# A nanobody against ribosomal protein eL20

The target is large ribosomal subunit protein eL20 from a Candidatus Bathyarchaeota archaeon.

Target sequence: MPWLIDMNIHLYTVKGKLRTGRQIISFRKIIPGTKIGDVIEKVYCELGSRHKVKRRQIIIEEIAEKML

Starting nanobody: QVQLVESGGGLVQVGGSLRLSCVVSGSVSKHVTMGWYRQAPGKRREMVADINFLGRTDYAGSVKGRFTISRDNAKKTSYLQMNNVKPEDTGVYYCRLRFFGDYWGQGTQVTVSS

Predicted starting complex, target first:
Amino acid sequence: MPWLIDMNIHLYTVKGKLRTGRQIISFRKIIPGTKIGDVIEKVYCELGSRHKVKRRQIIIEEIAEKML
Amino acid sequence: QVQLVESGGGLVQVGGSLRLSCVVSGSVSKHVTMGWYRQAPGKRREMVADINFLGRTDYAGSVKGRFTISRDNAKKTSYLQMNNVKPEDTGVYYCRLRFFGDYWGQGTQVTVSS
């Protein structure tokens, strides 16, 4: 391992909705990651576990790198 | 600087088909949701169809099985294929882009005649 690991971690704002039975719940999360694909997977895992919903119940609508 | 331009509207006979297009110009991420809304005279603007950047679609119940939304990210374009149109489909169709806010096109008229 090099002495310095060059990690380009960015913050991403992710918005979407959850379908929980008959309800639709909007969500907005700020997720650290190095690429959008990893951020998408983190959103599915976190919301799936926290809200006890499956991936098909999580609709990701928008992703943008958070501006400082 | 983000502009949405709809095209493909016009007169269509009951039971016929029509394809609407929406071209996005300006600087915008591809990680967005694109959609179509419509407004009939004297009514509120209503959702018709949405498609996210992963290809996940959602439809109003009144158009399920008849309309299909799609997108071409390379051309920054969304499409609404309208099949088996009915008189109640008459209205102004608006393209919508959701990117931490809303962007709307100017609308294109669809008129369903018998």

The target site includes the strand residues Ile58 to Ala64, along with Thr13, Lys15, Lys17 and Arg19, also in strands. Helices contribute Ile36, Ile40, Tyr44, Arg55 and Arg56. Numbering is sequential along each chain and follows no antibody scheme.

Every structure and binding effect here is computed, and none is measured. Each variant makes one replacement in the running best, which begins as the starting nanobody.

## T33Y

T33Y is predicted to weaken binding greatly. The binder's Thr33, in CDR1, rests against target Glu61 and hydrogen-bonds to its backbone. Tyrosine yields no reliable bound model, perhaps because its ring crowds this close approach between the chains.

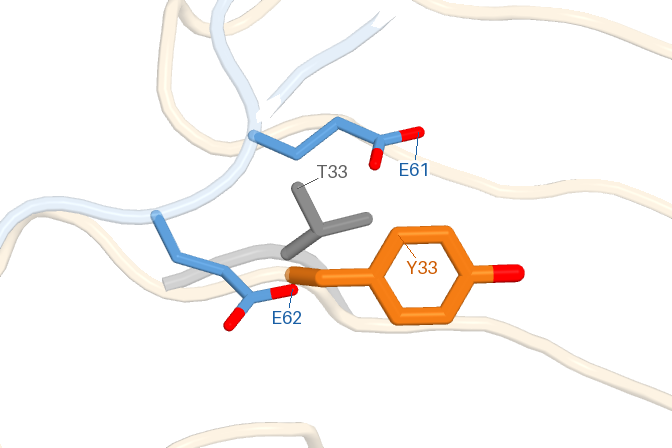
T33Y laid onto the earlier pose near Glu61 and Glu62, with the old side chain gray, the new orange and target residues blue. In every panel, a dashed line is a polar contact in that particular model; the discussion ignores those that don't recur across predictions.

## F99N

With F99N in CDR3, predicted binding stays about level. Phenylalanine lies against target Ala64, whereas asparagine only grazes Glu62, and the binder's Ser29 gains a hydrogen bond to the backbone of target Ile63. The ring seems dispensable, or its loss is offset. The running best keeps Phe99.

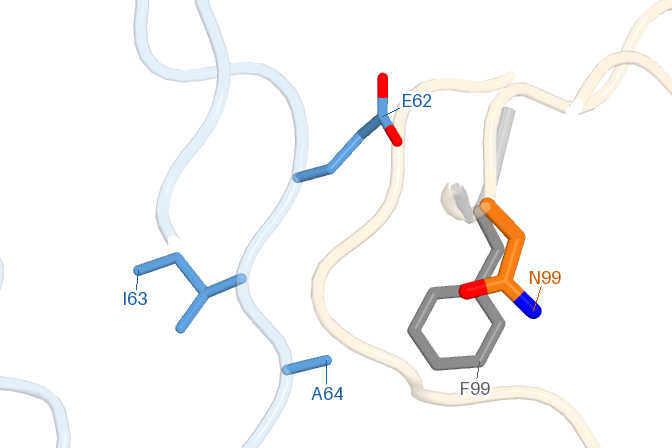
F99N with target Glu62, Ile63 and Ala64.

## R98S

The R98S variant is expected to bind about as well as the running best. Arginine, in CDR3, forms a salt bridge with target Glu61 and leans on Glu62. Serine hydrogen-bonds to Glu62 instead, which may compensate, although the binder's Asp58 also loses its salt bridge to target Lys17. Arg98 stays.

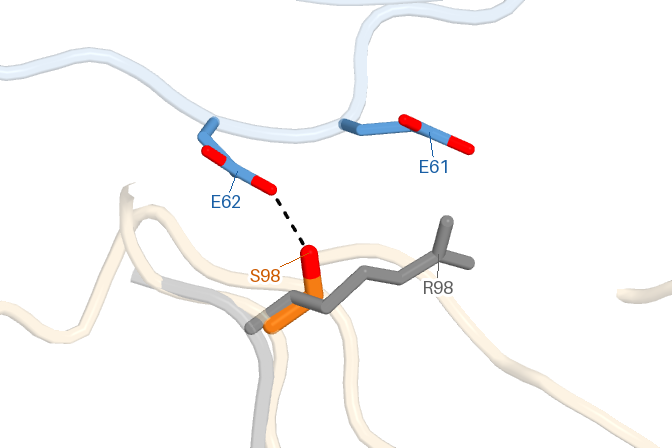
R98S with target Glu61 and Glu62.

## H31R

H31R sharply weakens predicted binding. Histidine, in CDR1, sits against target Ile36 and Ile63 and shares a backbone hydrogen bond with Ile63. Arginine leaves the pose uncertain; a long, charged side chain probably suits this hydrophobic patch poorly.

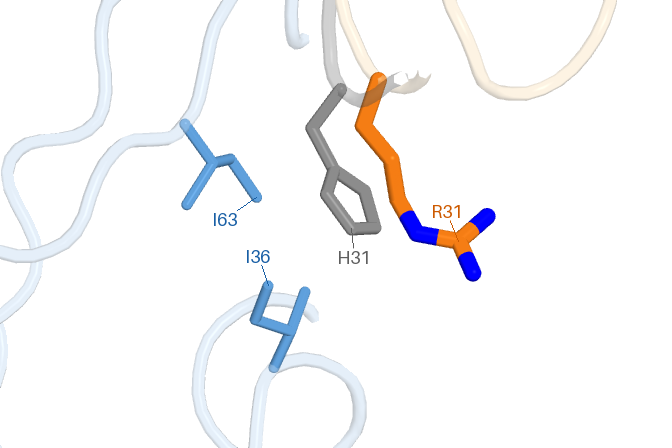
H31R laid onto the earlier pose near target Ile36 and Ile63.

## V32L

With V32L in CDR1, predicted binding falls far below the running best. Valine only brushes target Glu61, yet leucine gives no dependable pose. Position 32 lies between two residues that bond to the target's backbone, so extra bulk may disturb their alignment.

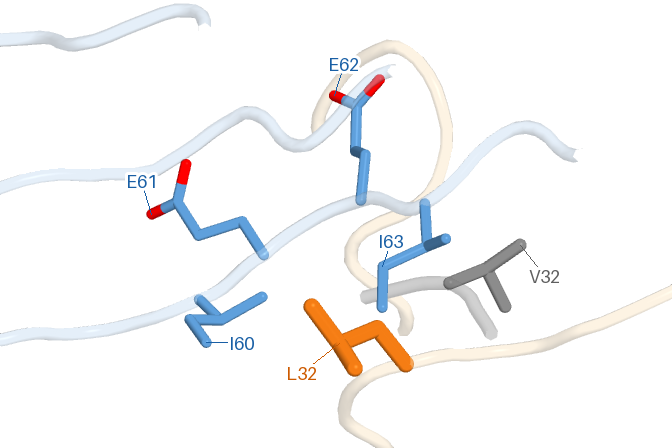
V32L with target Ile60, Glu61, Glu62 and Ile63.

## H31I

The H31I variant is expected to be much less able to bind. Histidine's fit against target Ile36 and Ile63 gives way to an unresolved pose. Hydrophobicity alone appears insufficient, and branched isoleucine may be a poor substitute for a flat ring.

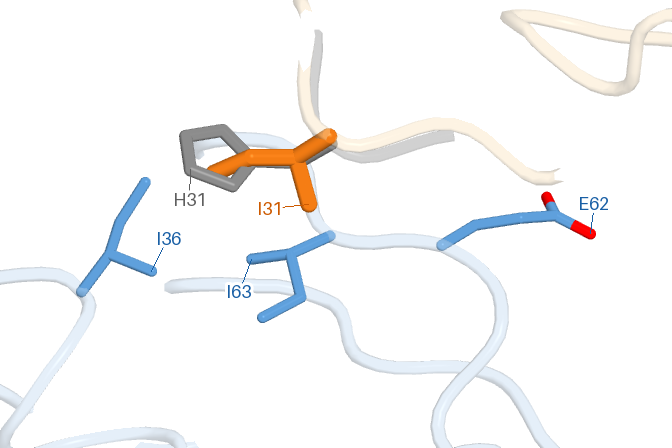
H31I laid onto the earlier pose near target Ile36, Glu62 and Ile63.

## F53L

F53L greatly weakens modelled binding. Phenylalanine, in CDR2, nestles among target Ile40, Ile60, Glu61 and Ile63, and leucine produces no trustworthy complex. Though also hydrophobic, leucine probably covers too little of this largely nonpolar surface.

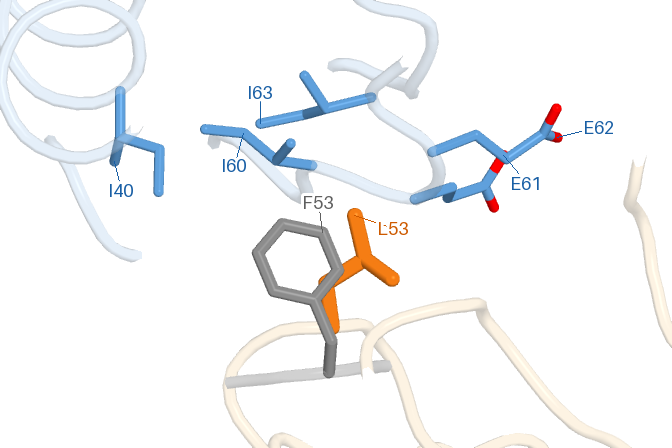
F53L laid onto the earlier pose near target Ile40 and Ile60 to Ile63.

## R98Y

With R98Y, predicted binding drops steeply. Tyrosine cannot replace arginine's salt bridge to target Glu61, and no reliable pose emerges. Since serine is tolerated, the rigid ring is a likelier cause than lost charge alone.

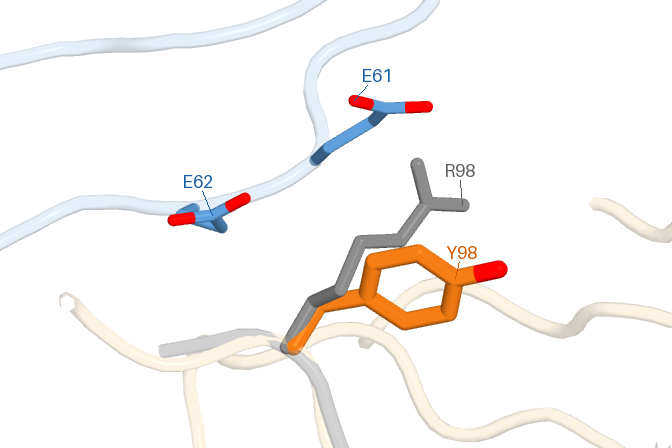
R98Y laid onto the earlier pose near target Glu61 and Glu62.

## T33H

The T33H variant is predicted to bind far less well. Threonine's hydrogen bonds to target Glu61 give way to an uncertain pose. As with tyrosine, a ring seems awkward where a small hydroxyl-bearing side chain reaches the target's backbone.

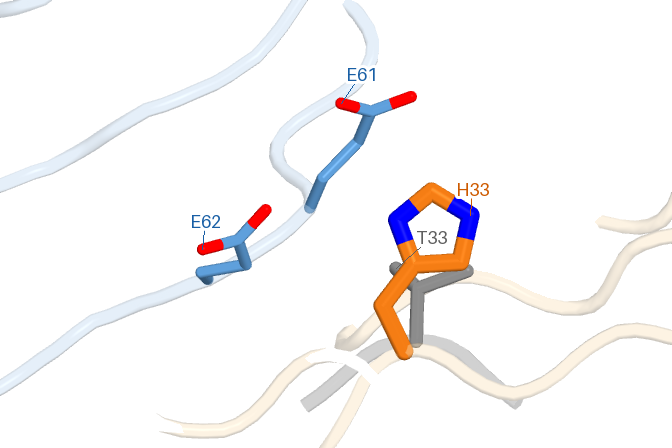
T33H laid onto the earlier pose near target Glu61 and Glu62.

## R98N

R98N weakens predicted binding. Asparagine loses the salt bridge to target Glu61 and only skims Glu61 and Glu62. The binder's Asp58 also parts from target Lys17, and its Phe99 from Ala64. Unlike serine, asparagine makes no new hydrogen bond, which may explain the difference.

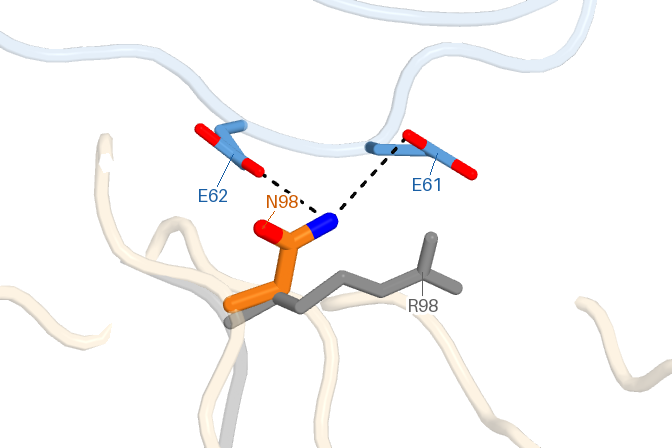
R98N with target Glu61 and Glu62.

## V32R

With V32R, computed binding is far below the running best. Valine's light touch on target Glu61 is replaced by no settled pose, despite arginine's complementary charge. Taken with leucine, this suggests limited room.

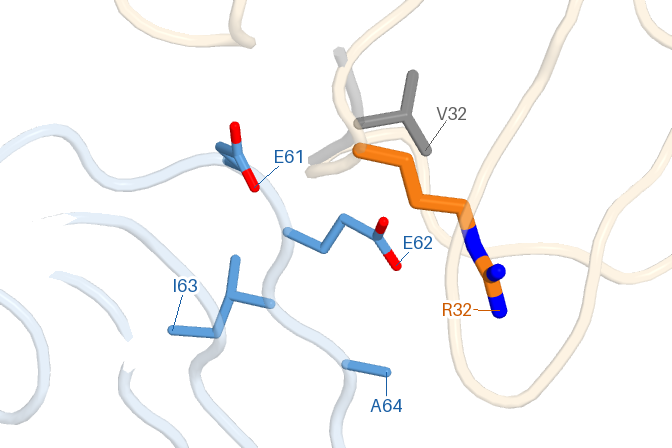
V32R with target Glu61, Glu62, Ile63 and Ala64.

## L54Q

The L54Q variant is expected to be better able to bind. Leucine, in CDR2, hardly reaches target Tyr44, whereas glutamine hydrogen-bonds to it. The binder's Arg56 also settles against the target's own Arg56. An amide seems to make better use of the tyrosine's polar character, and this variant becomes the running best.

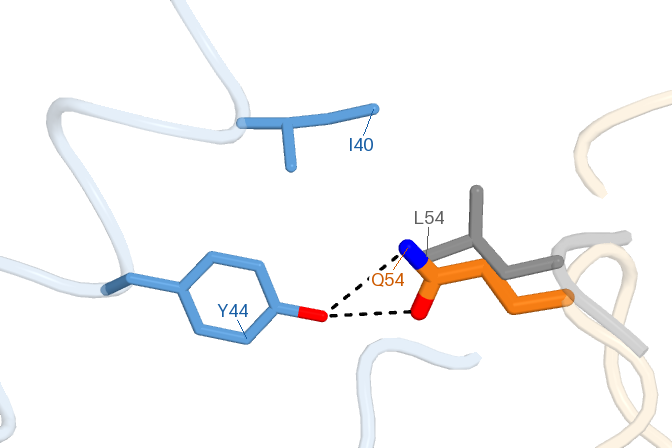
L54Q with target Ile40 and Tyr44.

## D58N

D58N weakens predicted binding relative to the new running best. Aspartate, in CDR2, forms salt bridges with target Lys17 and Arg19, while asparagine keeps only a hydrogen bond to Arg19. The binder's Arg98 gains a salt bridge to target Glu62, apparently not enough to compensate. Because the two side chains are similar in size, charge is the likely difference.

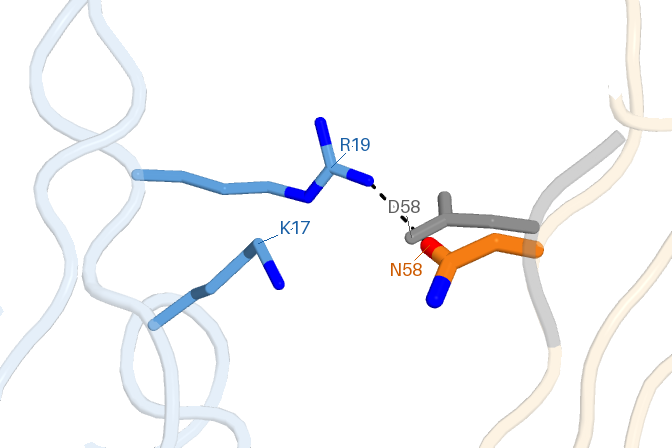
D58N with target Lys17 and Arg19.

## V32S

With V32S, predicted binding rises. Serine, like valine, only brushes target Glu61, so the contacts do not explain the gain. A smaller residue may let CDR1 settle more easily, consistent with the results for leucine and arginine. The running best now carries L54Q and V32S.

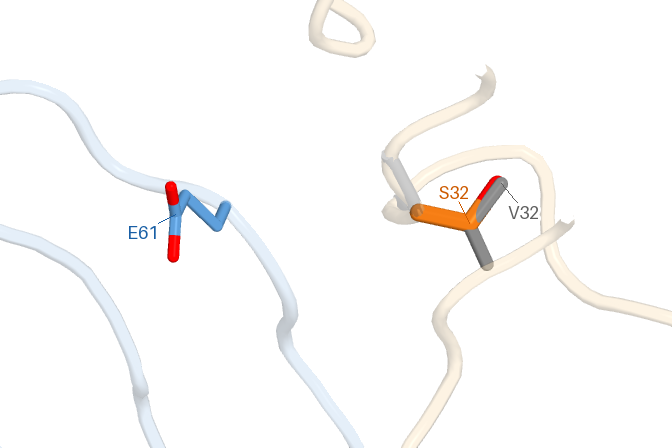
V32S with target Glu61.

## N52V

The N52V variant is expected to bind much less well. Asparagine, in CDR2, hydrogen-bonds to the backbone of target Ile60; valine cannot, and rests against Glu61 instead. The contact between the two Arg56 residues disappears, as does the salt bridge from binder Asp58 to target Lys17. The amide may therefore position the whole loop.

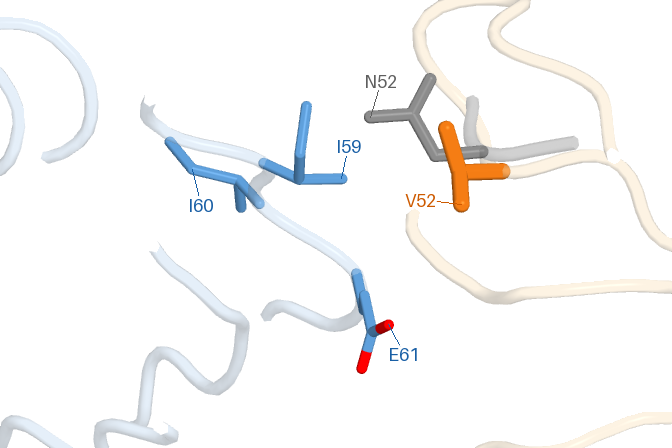
N52V with target Ile59, Ile60 and Glu61.

## T57V

T57V leaves predicted binding essentially unchanged. Threonine, in CDR2, grazes target Arg19, and similarly shaped valine makes no lasting contact. The hydroxyl appears to contribute little, and the running best keeps Thr57.

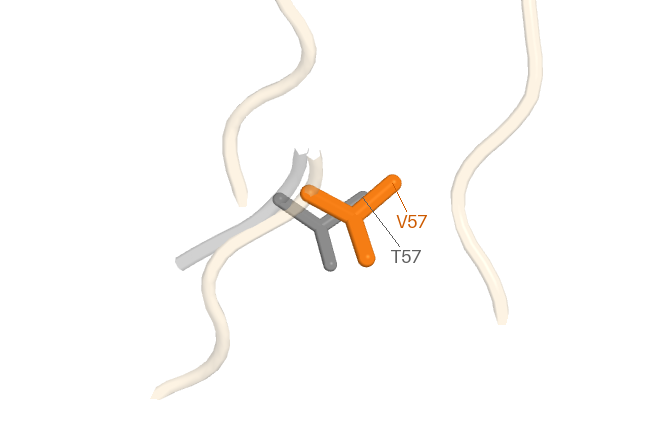
T57V, with no target residue close enough to draw.

## F100Y

With F100Y in CDR3, predicted binding falls sharply. Phenylalanine fits against target Thr13, Lys15, Glu62, Ile63 and Ala64. Tyrosine keeps the backbone hydrogen bond to Glu62 and the contacts with Thr13 and Ala64, but loses the remaining packing. Its added hydroxyl probably displaces the ring from a snug site.

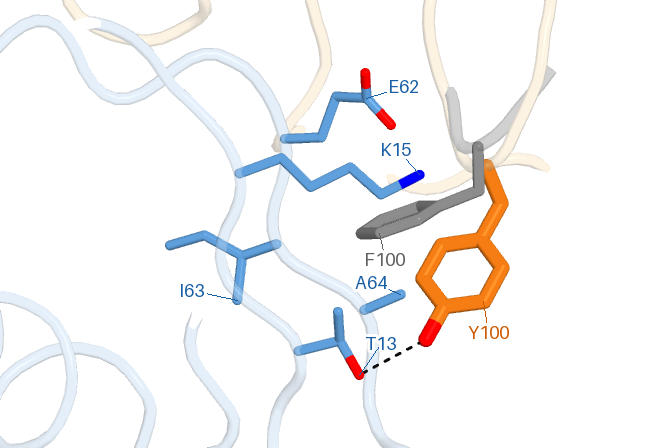
F100Y with target Thr13, Lys15, Glu62, Ile63 and Ala64.

## T33H alongside L54Q and V32S

On this background, T33H is expected to leave the binder less able to bind. Histidine still rests against target Glu61 and keeps the bond between the backbones, but threonine's additional hydrogen bond to that backbone is gone. Binder Asp58 also loses target Lys17. The penalty is milder than before, and points to a role for threonine's hydroxyl.

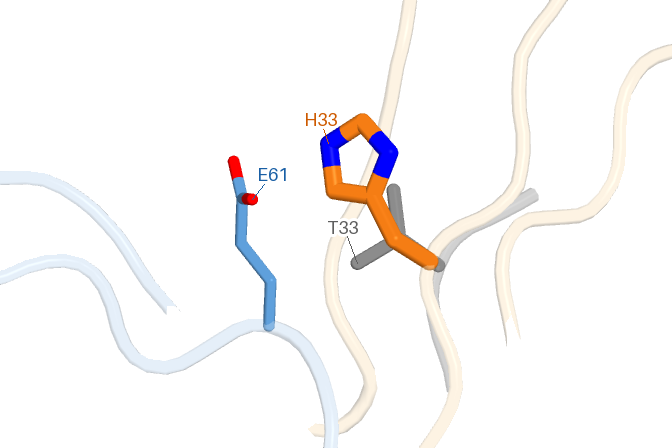
T33H with target Glu61.

## H31Y

H31Y leaves modelled binding about the same. Tyrosine preserves histidine's contacts with target Ile36 and Ile63, including the backbone hydrogen bond. A flat ring may be what matters, although arginine and isoleucine were tried on the starting design, so the comparison is imperfect. His31 stays.

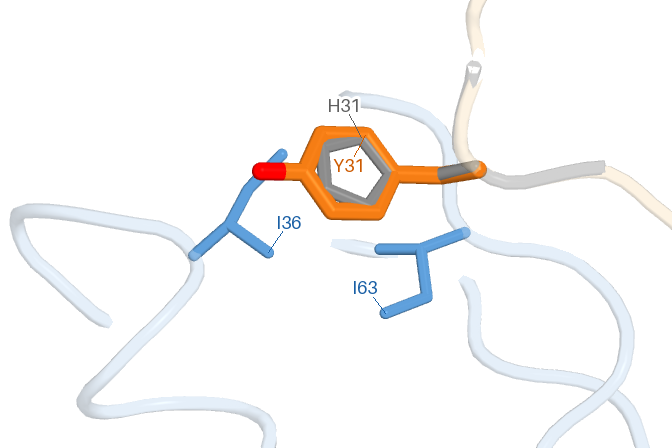
H31Y with target Ile36 and Ile63.

## What the target wants from a binder

The best design overall carries V32S and L54Q. It is predicted to bind far better than the start, with a confidently modelled interface.

Final sequence: QVQLVESGGGLVQVGGSLRLSCVVSGSVSKHSTMGWYRQAPGKRREMVADINFQGRTDYAGSVKGRFTISRDNAKKTSYLQMNNVKPEDTGVYYCRLRFFGDYWGQGTQVTVSS

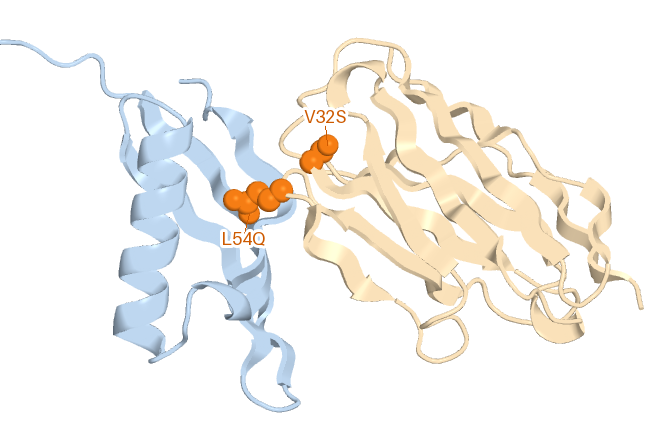
The final complex, with the target pale blue, the binder pale orange and side chains that differ from the start as orange spheres.

The predictions favor a binder that hydrogen-bonds along the target's backbone from Ile60 to Ile63, through binder positions 31, 33, 52 and 100. That calls for threonine at 33 and asparagine at 52, with small serine at 32 in the CDR1 loop.

Around those bonds, they favor aromatic rings: histidine or tyrosine at 31 against target Ile36 and Ile63, phenylalanine at 53 against Ile40, Ile60 and Ile63, and phenylalanine at 100 beside Thr13, Lys15 and Ala64.

The preferred polar partners are glutamine at 54 for target Tyr44 and aspartate at 58 for Lys17 and Arg19. Position 98 suits arginine or serine, each of which engages a target glutamate. Positions 57 and 99 tolerate the single replacement tried at each.

The predictions argue against larger residues at 32, rings at 33, arginine or isoleucine at 31, and tyrosine or asparagine at 98. They also disfavor losing the amide at 52, the ring at 53 or the charge at 58, and adding a hydroxyl to the ring at 100.